The target was the YHS domain-containing protein from Tepidamorphus gemmatus: MVKIVSSWGRRSLGAILLTLAMAFAPATAQPVVTDAVTGFAIFGYDPVAYFADGQPREGRDYEADWAGVTWRFANDGNRQAFLEAPTVYAPLFGGYCAVALARGYAAEGDPNFWIIYRNRLVLFHTEANRQLFTTDPDTFLAQAAQTSASIFRH

The starting design was a 64-residue minibinder: MSEMKRLIRKVVDFLRDIGMSRKEIGKELLEGLQKYKNDPEKLTKFLEKVVKEKKKEAEEAEKQ

Predicted structure:
């Protein structure tokens, strides 16, 4: 998740030092969509492959832990690229559908329904939601960001 | 549990290798994973049974 947006963390009291002493720089508060069977982030799909190859690719033999979950990659180069800049390659909103979030609820993004917009990976629950997003991407992203902050940052 | 999660991941990788999609794997595994979530011995036997059955099915498909 974007580390420059920490305004919500400031609202929760800087005076709670005893409870936050061990977590001053958490990786992210953003939950990541995971496979219920395996626990892999975004169902084991390689987040870098969308940028490198222009298509979804399932990962297998190359793994890294980030943001509390295990990510898989199609090759070691992609794994290394991710480790150098995970917030660049990780999907917006942890892989939850941007259109669903814009509408006020969380739905898992499907790795096969995707767009790279403004150099960020965005996933969608359905192809219809992916197509709807393209009609007004900036509005959907702004609304999704509001919902994401509200739902995931209590 | 960490060891059980590793077993599940190995089973999933095997099922992918014999041609099953993520949706098909979910259909085969989720009910049993939920049913036996608190009984590792039964869960292991369930996973072994699925692997055995799907391996046999894959071998039979190769004979066509």
């Amino acid at each position: 998740m974007v580390k420059i947006v920490s305004s919500w963390g400031r609202r929760s009291l800087g005076a709670i030092l005893l409870t936050l002493a061990m977590a001053f720089a958490p990786a992210t508060a953003q939950p990541v969509v995971t496979d219920a069977v395996t626990g892999f982030a975004i169902f084991g799909y390689d987040p870098v492959a969308y940028f490198a190859d222009g298509q979804p690719r399932e990962g297998r033999d190359y793994e890294a832990d980030w943001a509390g979950v295990t990510w898989r990659f199609a090759n070691d180069g992609n794994r290394q690229a991710f480790l150098e800049a995970p917030t660049v390659y990780a999907p917006l909103f942890g892989g939850y559908c941007a259109v669903a979030l814009a509408r006020g609820y969380a739905a898992e993004g499907d790795p096969n329904f995707w767009i790279i917009y403004r150099n960020r990976l965005v996933l969608f629950h359905t192809e219809a939601n992916r197509q709807l997003f393209t009609t007004d991407p900036d509005t959907f992203l702004a609304q999704a960001a509001q919902t994401s902050a509200s739902i995931f940052r209590h | 549990m960490s060891e059980m999660k590793r077993l599940i991941r190995k089973v999933v990788d095997f099922l992918r290798d014999i041609g099953m999609s993520r949706k098909e794997i979910g259909k085969e595994l989720l009910e049993g994973l939920q049913k036996y979530k608190n009984d590792p011995e039964k869960l292991t036997k369930f996973l072994e049974k699925v692997v055995k059955e799907k391996k046999k099915e894959a071998e039979e498909a190769e004979k066509q």

The site lay mostly on the target's loops, taking in Ala36 through Phe40, Phe43, Glu58, Arg60, Asp110 and Pro111, with Thr70 and Arg72 on strands. From the binder's first helix, Ile8 rested on Val37, Arg9 and Val12 met Thr38, and Asp13, Arg16 and Asp17 formed salt bridges. From its second, Arg22 reached Phe43 and Asp110, while Leu30 and Leu33 lay against Val37.

All structures and outcomes here were predicted rather than measured, and real binding may differ. Each round made substitutions in the incumbent, the best binder so far, and was judged against it.

The first round made S21D and L33I, and the modelled interface improved. Loop residue 21 had no lasting contact with the target in either form, and Ile33 only grazed the target's Val37, where leucine had packed against it. These contacts did not explain the gain. The variant became the incumbent.

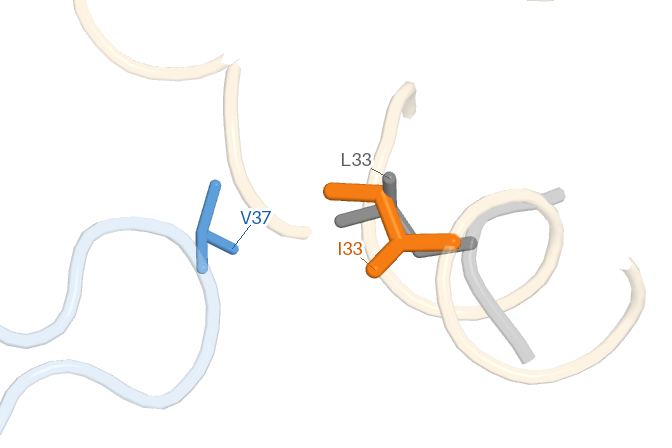
L33I beside the target's Val37, with the old side chain gray, the new one orange and target residues blue. Throughout, dashed lines are the polar contacts of just the one model drawn; some don't hold up in repeat predictions, and the text doesn't count them.

With K23L and L29W, both in the second helix, the design ranked far lower. Lys23 had brushed the target's Asp110 and Leu29 had sat against Val37, but the variant could not be placed reliably. Tryptophan may have been too bulky there, though the lost lysine could also have mattered.

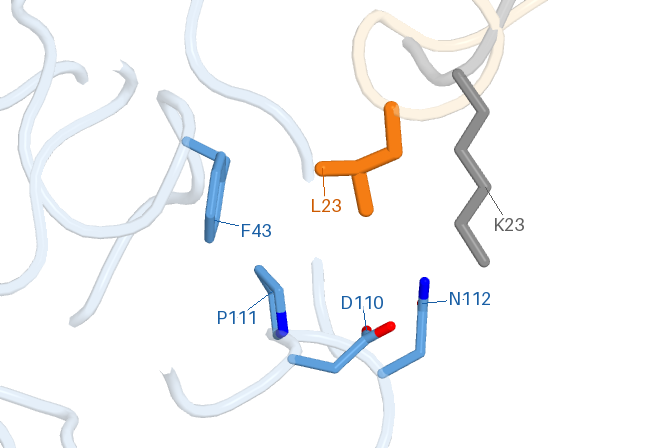
K23L with the target's Phe43, Asp110, Pro111 and Asn112.

K5E and D17N came next, and the modelled interface deteriorated sharply, leaving the binding mode uncertain. In the incumbent, Lys5 leaned on the target's Thr38 and Asp17 paired with Arg60. Asparagine keeps aspartate's shape without its charge, so it could not have preserved that salt bridge, but the charge reversal at position 5 was also a suspect.

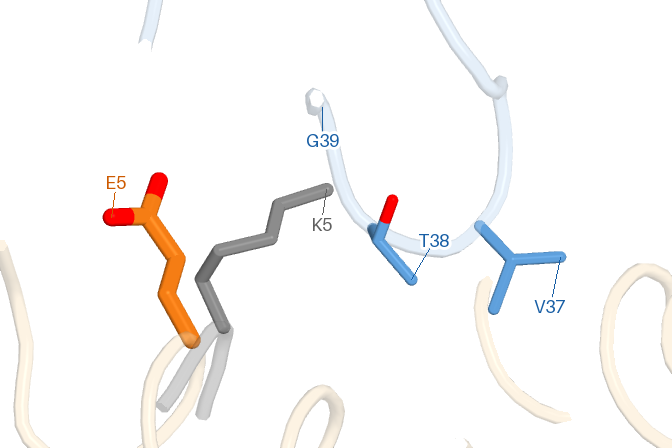
K5E with the target's Val37, Thr38 and Gly39.

Pairing V12E with I33V sent the design far down the ranking, with no dependable pose. Val12 had packed against the target's Thr38, while Ile33 had only skimmed Val37. Burying a charge is costly, so glutamate in that close-fitting spot was a plausible cause.

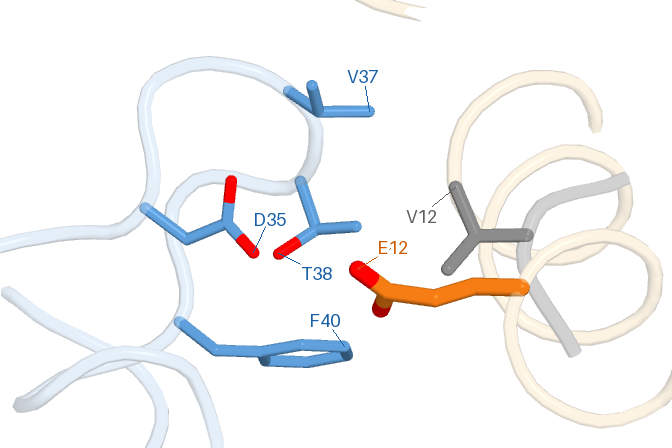
V12E with the target's Asp35, Val37, Thr38 and Phe40.

After R9K and L30M, the design ranked much lower. Met30 kept leucine's contacts with the target's Ala36 and Val37. Lys9 still touched Phe40 but lost arginine's packing on Thr38 and its hydrogen bond to that residue's backbone, and the binder's Ile8 came off Val37. This suggested that arginine's broad guanidinium group offered something positive charge alone did not.

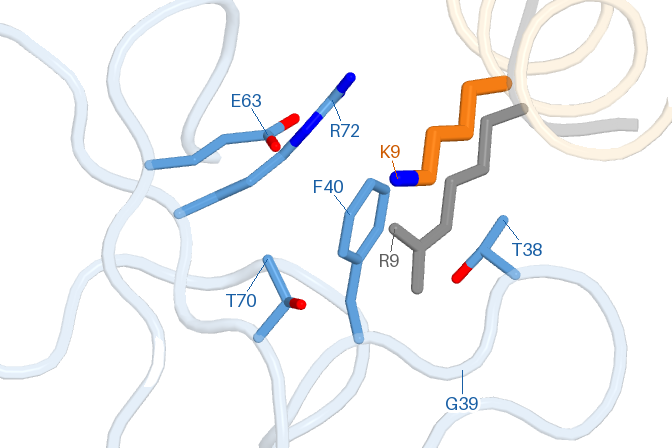
R9K with the target's Thr38, Phe40, Thr70 and Arg72.

K5Q and G26K together improved the modelled interface. Gln5 stayed against the target's Thr38, and Lys26 packed on Val37, which glycine had hardly reached. Lysine's hydrocarbon stem can cover a nonpolar group, and it suits a helix better than glycine does.

Meanwhile, the binder's Arg16 lost its packing on Glu58 and its hydrogen bond to the Gly59 backbone, but kept its salt bridge and moved clear of the like-charged Arg72. Any of the favorable changes might have contributed, and both substitutions were carried forward.

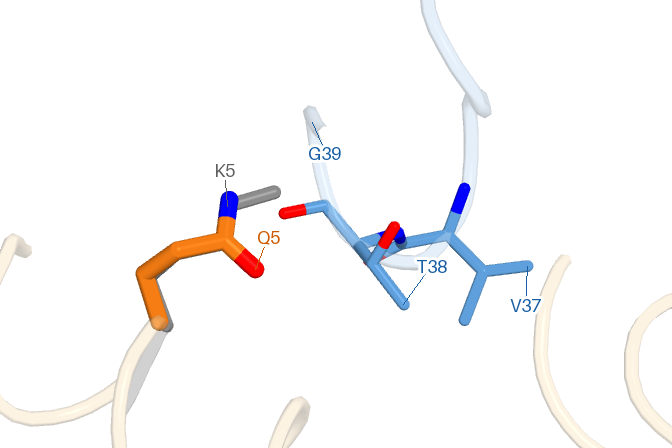
K5Q with the target's Val37, Thr38 and Gly39.

The combination of R9Q and R22Y ranked lower. Gln9 still lay on the target's Thr38 and Phe40, without the backbone hydrogen bond. Tyr22 gave up arginine's contacts with Phe43 and Asp110, packing instead on Val37 and Asp35 and hydrogen-bonding to the latter.

The binder also shifted: its Gln5 reached Phe40 and its Arg6 paired with Glu63, while Val12 left Thr38 and Asp13 left Arg60. The new contacts apparently did not make up for the old.

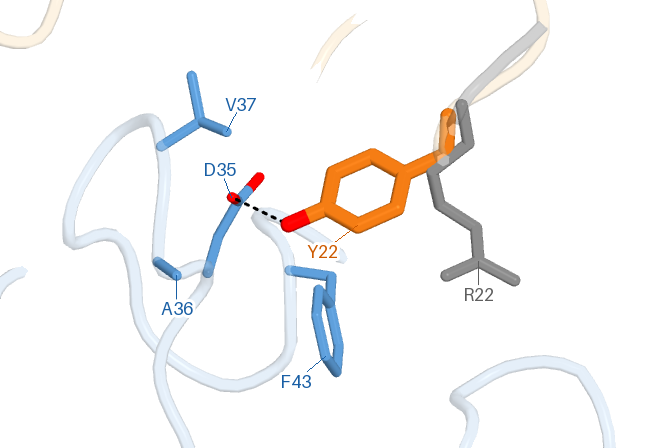
R22Y with the target's Asp35, Ala36, Val37 and Phe43, the old binder laid onto the new pose.

D21T with K26H left the ranking essentially unchanged. Position 21 remained clear of the target, and His26 kept the Val37 contact while adding a hydrogen bond to Asp35. The binder's Arg16 regained its bond to Gly59 but again neared Arg72, and Arg22 lost its salt bridge to Asp110. Gains and losses may have cancelled, and the incumbent stayed.

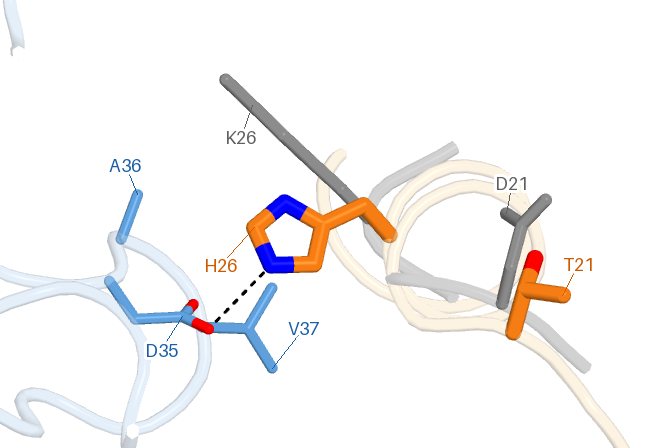
K26H and D21T with the target's Asp35, Ala36 and Val37.

Under R9K and D13G, the modelled interface deteriorated severely, and no convincing pose emerged. Arg9 had held the target's Thr38 backbone, and Asp13 had bridged both Arg60 and Arg72. Glycine offers those arginines no charge and tends to loosen a helix, which may have compounded the loss of Arg9.

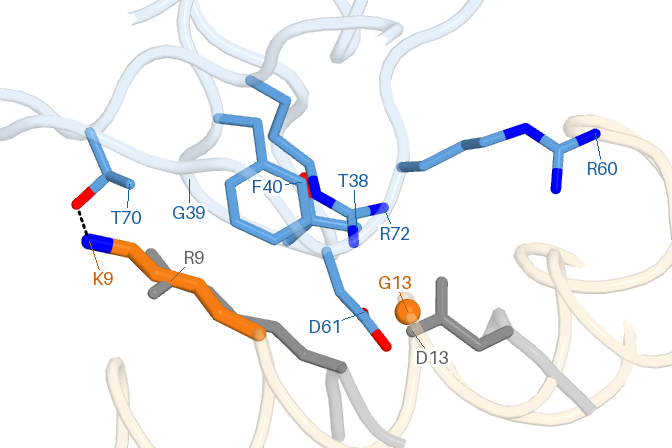
R9K and D13G with the target's Thr38, Phe40, Arg60 and Arg72.

The next round introduced D13Q and R16N, and it ranked far below the incumbent. Its placement was unreliable. Neutral amides can form hydrogen bonds, but they could not reproduce the salt bridges from Asp13 to the target's two arginines or from Arg16 to Glu58.

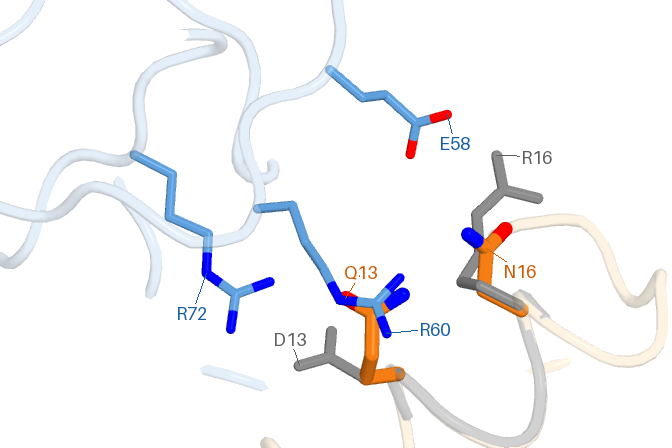
D13Q and R16N with the target's Glu58, Arg60 and Arg72, the variant laid onto the earlier design's pose.

Q5Y and R22H made the modelled interface deteriorate. Tyr5 extended from the target's Thr38 to Gly39. His22 packed on Phe43 and Pro111 but formed no salt bridge with Asp110, which paired with the binder's Lys23 instead. Arg16 also moved close to Arg72. The rings made additional contacts, but perhaps at the price of a poorer charge arrangement.

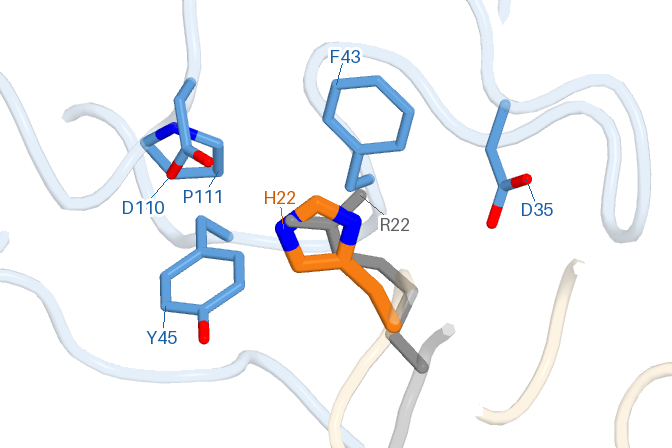
R22H with the target's Phe43, Asp110 and Pro111.

When D13Q was combined with R16K, the design ranked far lower and lacked a trustworthy pose. Lysine retained a positive charge that could in principle pair with the target's Glu58, yet this did not rescue the design. That pointed toward the missing acid at position 13, without clearing the lysine.

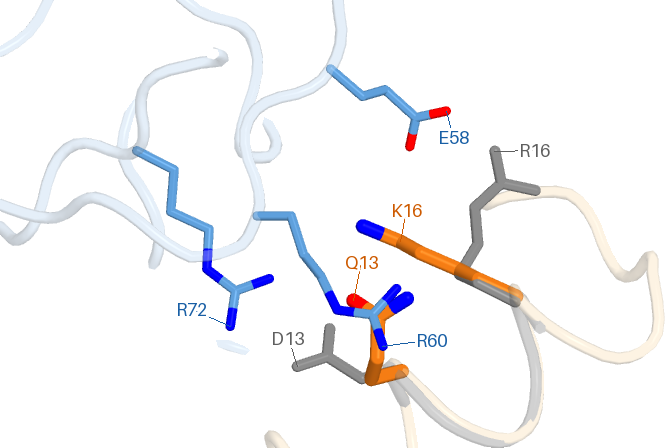
D13Q and R16K with the target's Glu58, Arg60 and Arg72, the variant laid onto the earlier design's pose.

D17E and R22F brought a steep deterioration in the modelled interface, with no clear binding mode. Glutamate kept the charge that Asp17 had offered the target's Arg60, on a longer arm. Phenylalanine might have suited Phe43 but could not replace Arg22's salt bridge to Asp110. Either change could have been responsible.

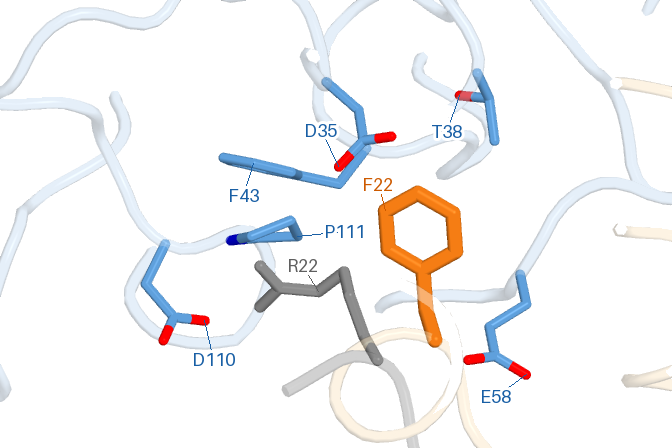
R22F with the target's Phe43, Asp110 and Pro111.

A variant carrying R22Q and L29I also ranked much lower and could not be positioned with confidence. Glutamine removed the charge facing the target's Asp110, while isoleucine moved the branch point of a side chain that had fitted against Val37. Both halves of that second-helix contact may have suffered.

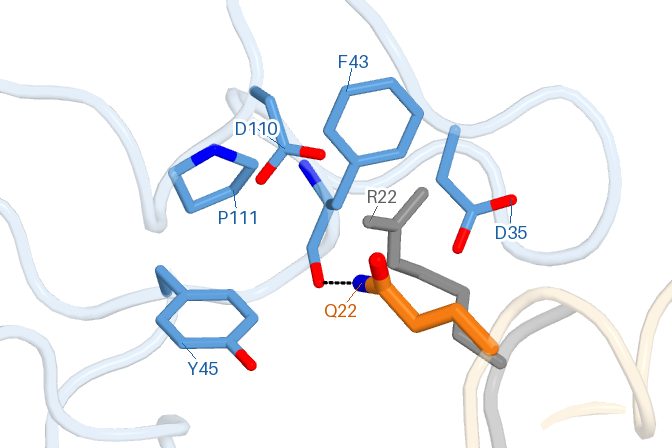
R22Q with the target's Phe43, Asp110 and Pro111.

With Q5L and V12A, the modelled interface improved. Both old residues had packed on the target's Thr38, whereas Leu5 only brushed Val37 and Thr38, and Ala12 scarcely reached Thr38. Lighter contact did not account for the result, although leucine and alanine both favor helices and may have steadied the first one. This design took over as incumbent.

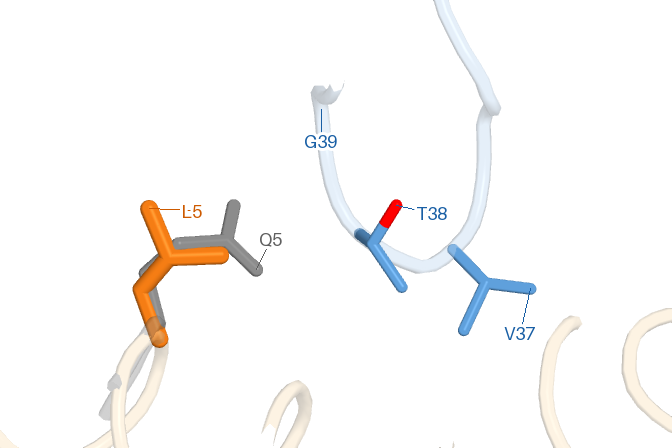
Q5L with the target's Val37, Thr38 and Gly39.

L5N and K23L dropped the design far lower in the ranking. Asn5 lost leucine's light touch on the target's Val37 and Thr38, residue 23 had no persistent contact before or after, and the binder's Arg16 gained packing on Glu58. Such small differences left the fall unexplained. Asparagine is a poor helix former, but K23L had also featured in an earlier large decline.

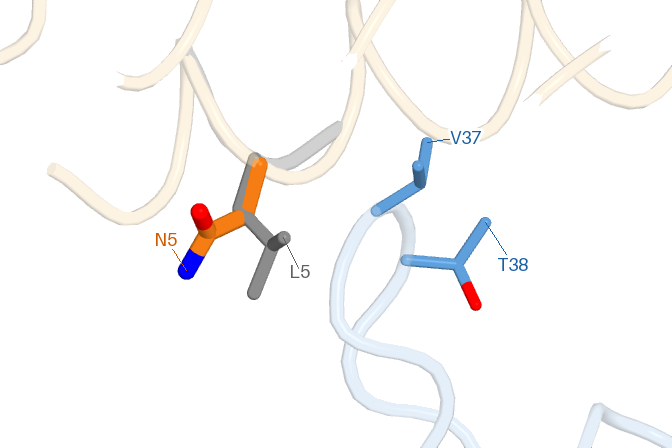
L5N with the target's Val37 and Thr38.

Following D13R and R16Q, the modelled interface deteriorated greatly. The binder shifted, and Arg13 found a salt bridge with the target's Asp61 but sat near Arg60 and Arg72, aspartate's former partners. Gln16 made a hydrogen bond to Glu58 in place of a salt bridge. Repulsion among the arginines probably contributed.

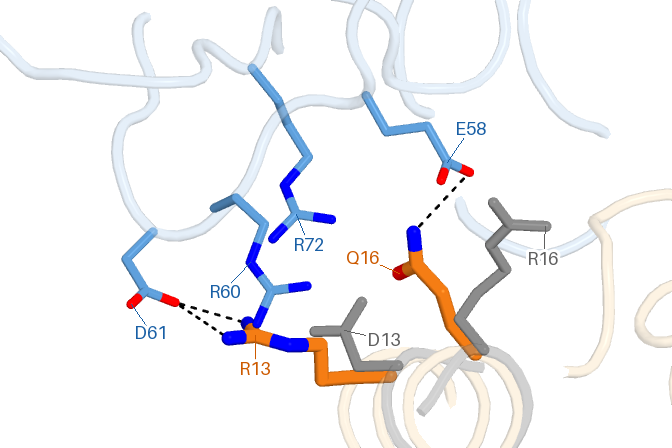
D13R and R16Q with the target's Glu58, Arg60, Asp61 and Arg72.

The design with L5I and R9E ranked far lower, and its pose was uncertain. Leu5 had been only a light contact, while Arg9 had packed on the target's Thr38 and Phe40. Glutamate cannot donate arginine's hydrogen bond to the backbone, making it the likelier cause.

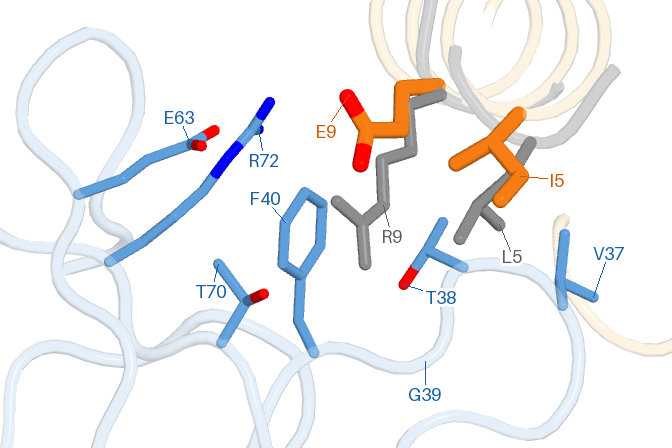
R9E and L5I with the target's Val37, Thr38 and Phe40, the variant laid onto the earlier design's pose.

I8F and D13S produced a large deterioration in the modelled interface, again without a credible pose. Phenylalanine may have crowded the target's Val37 where Ile8 had fitted, and serine lacked the charge to pair with Arg60 and Arg72.

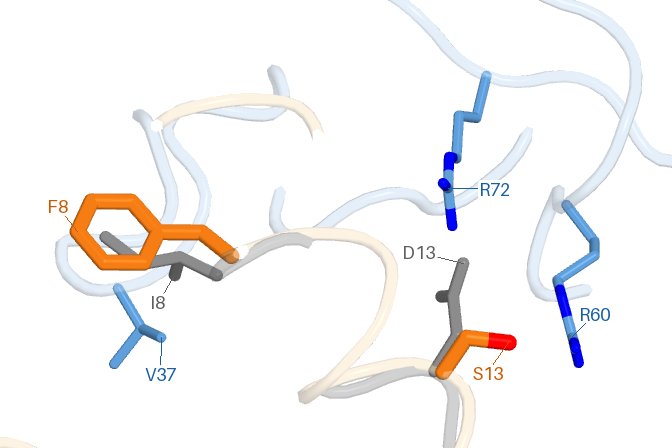
D13S and I8F with the target's Val37, Arg60 and Arg72, the variant laid onto the earlier design's pose.

The best design overall was the incumbent established by Q5L and V12A: MSEMLRLIRKVADFLRDIGMDRKEIKKELLEGIQKYKNDPEKLTKFLEKVVKEKKKEAEEAEKQ

It differed from the start by K5L, V12A, S21D, G26K and L33I, ranked far higher, and had a confidently predicted interface.

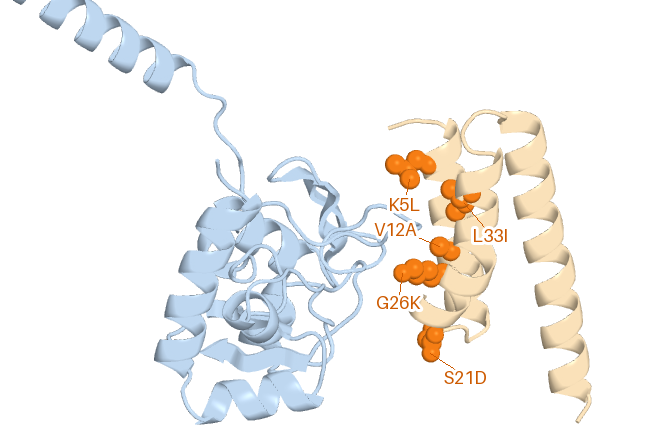
The whole final complex, with the target pale blue, the binder pale orange and the side chains that differ from the start as orange spheres.

The predictions favored a binder that surrounded the target's Val37 with aliphatic surface, supplied by Ile8, Leu29, Leu30 and the stem of Lys26. They favored arginine at binder position 9, lying on Thr38 and Phe40 and bonding to the Thr38 backbone. Alongside came matched charges: Asp13 for the target's Arg60 and Arg72, Asp17 for Arg60, Arg16 for Glu58, and Arg22 for Asp110, with its side chain also against Phe43. Every variant that altered one of these five charged residues ranked lower.

There appeared to be more freedom at positions 5, 21 and 26, and position 12 accommodated alanine. The predictions argued against neutralizing or reversing the paired charges, replacing Arg9 even with lysine, putting an acid at 12 or leucine at 23, and adding large aromatics at 8 or 29. Because substitutions always came in pairs, each of these preferences remains an inference.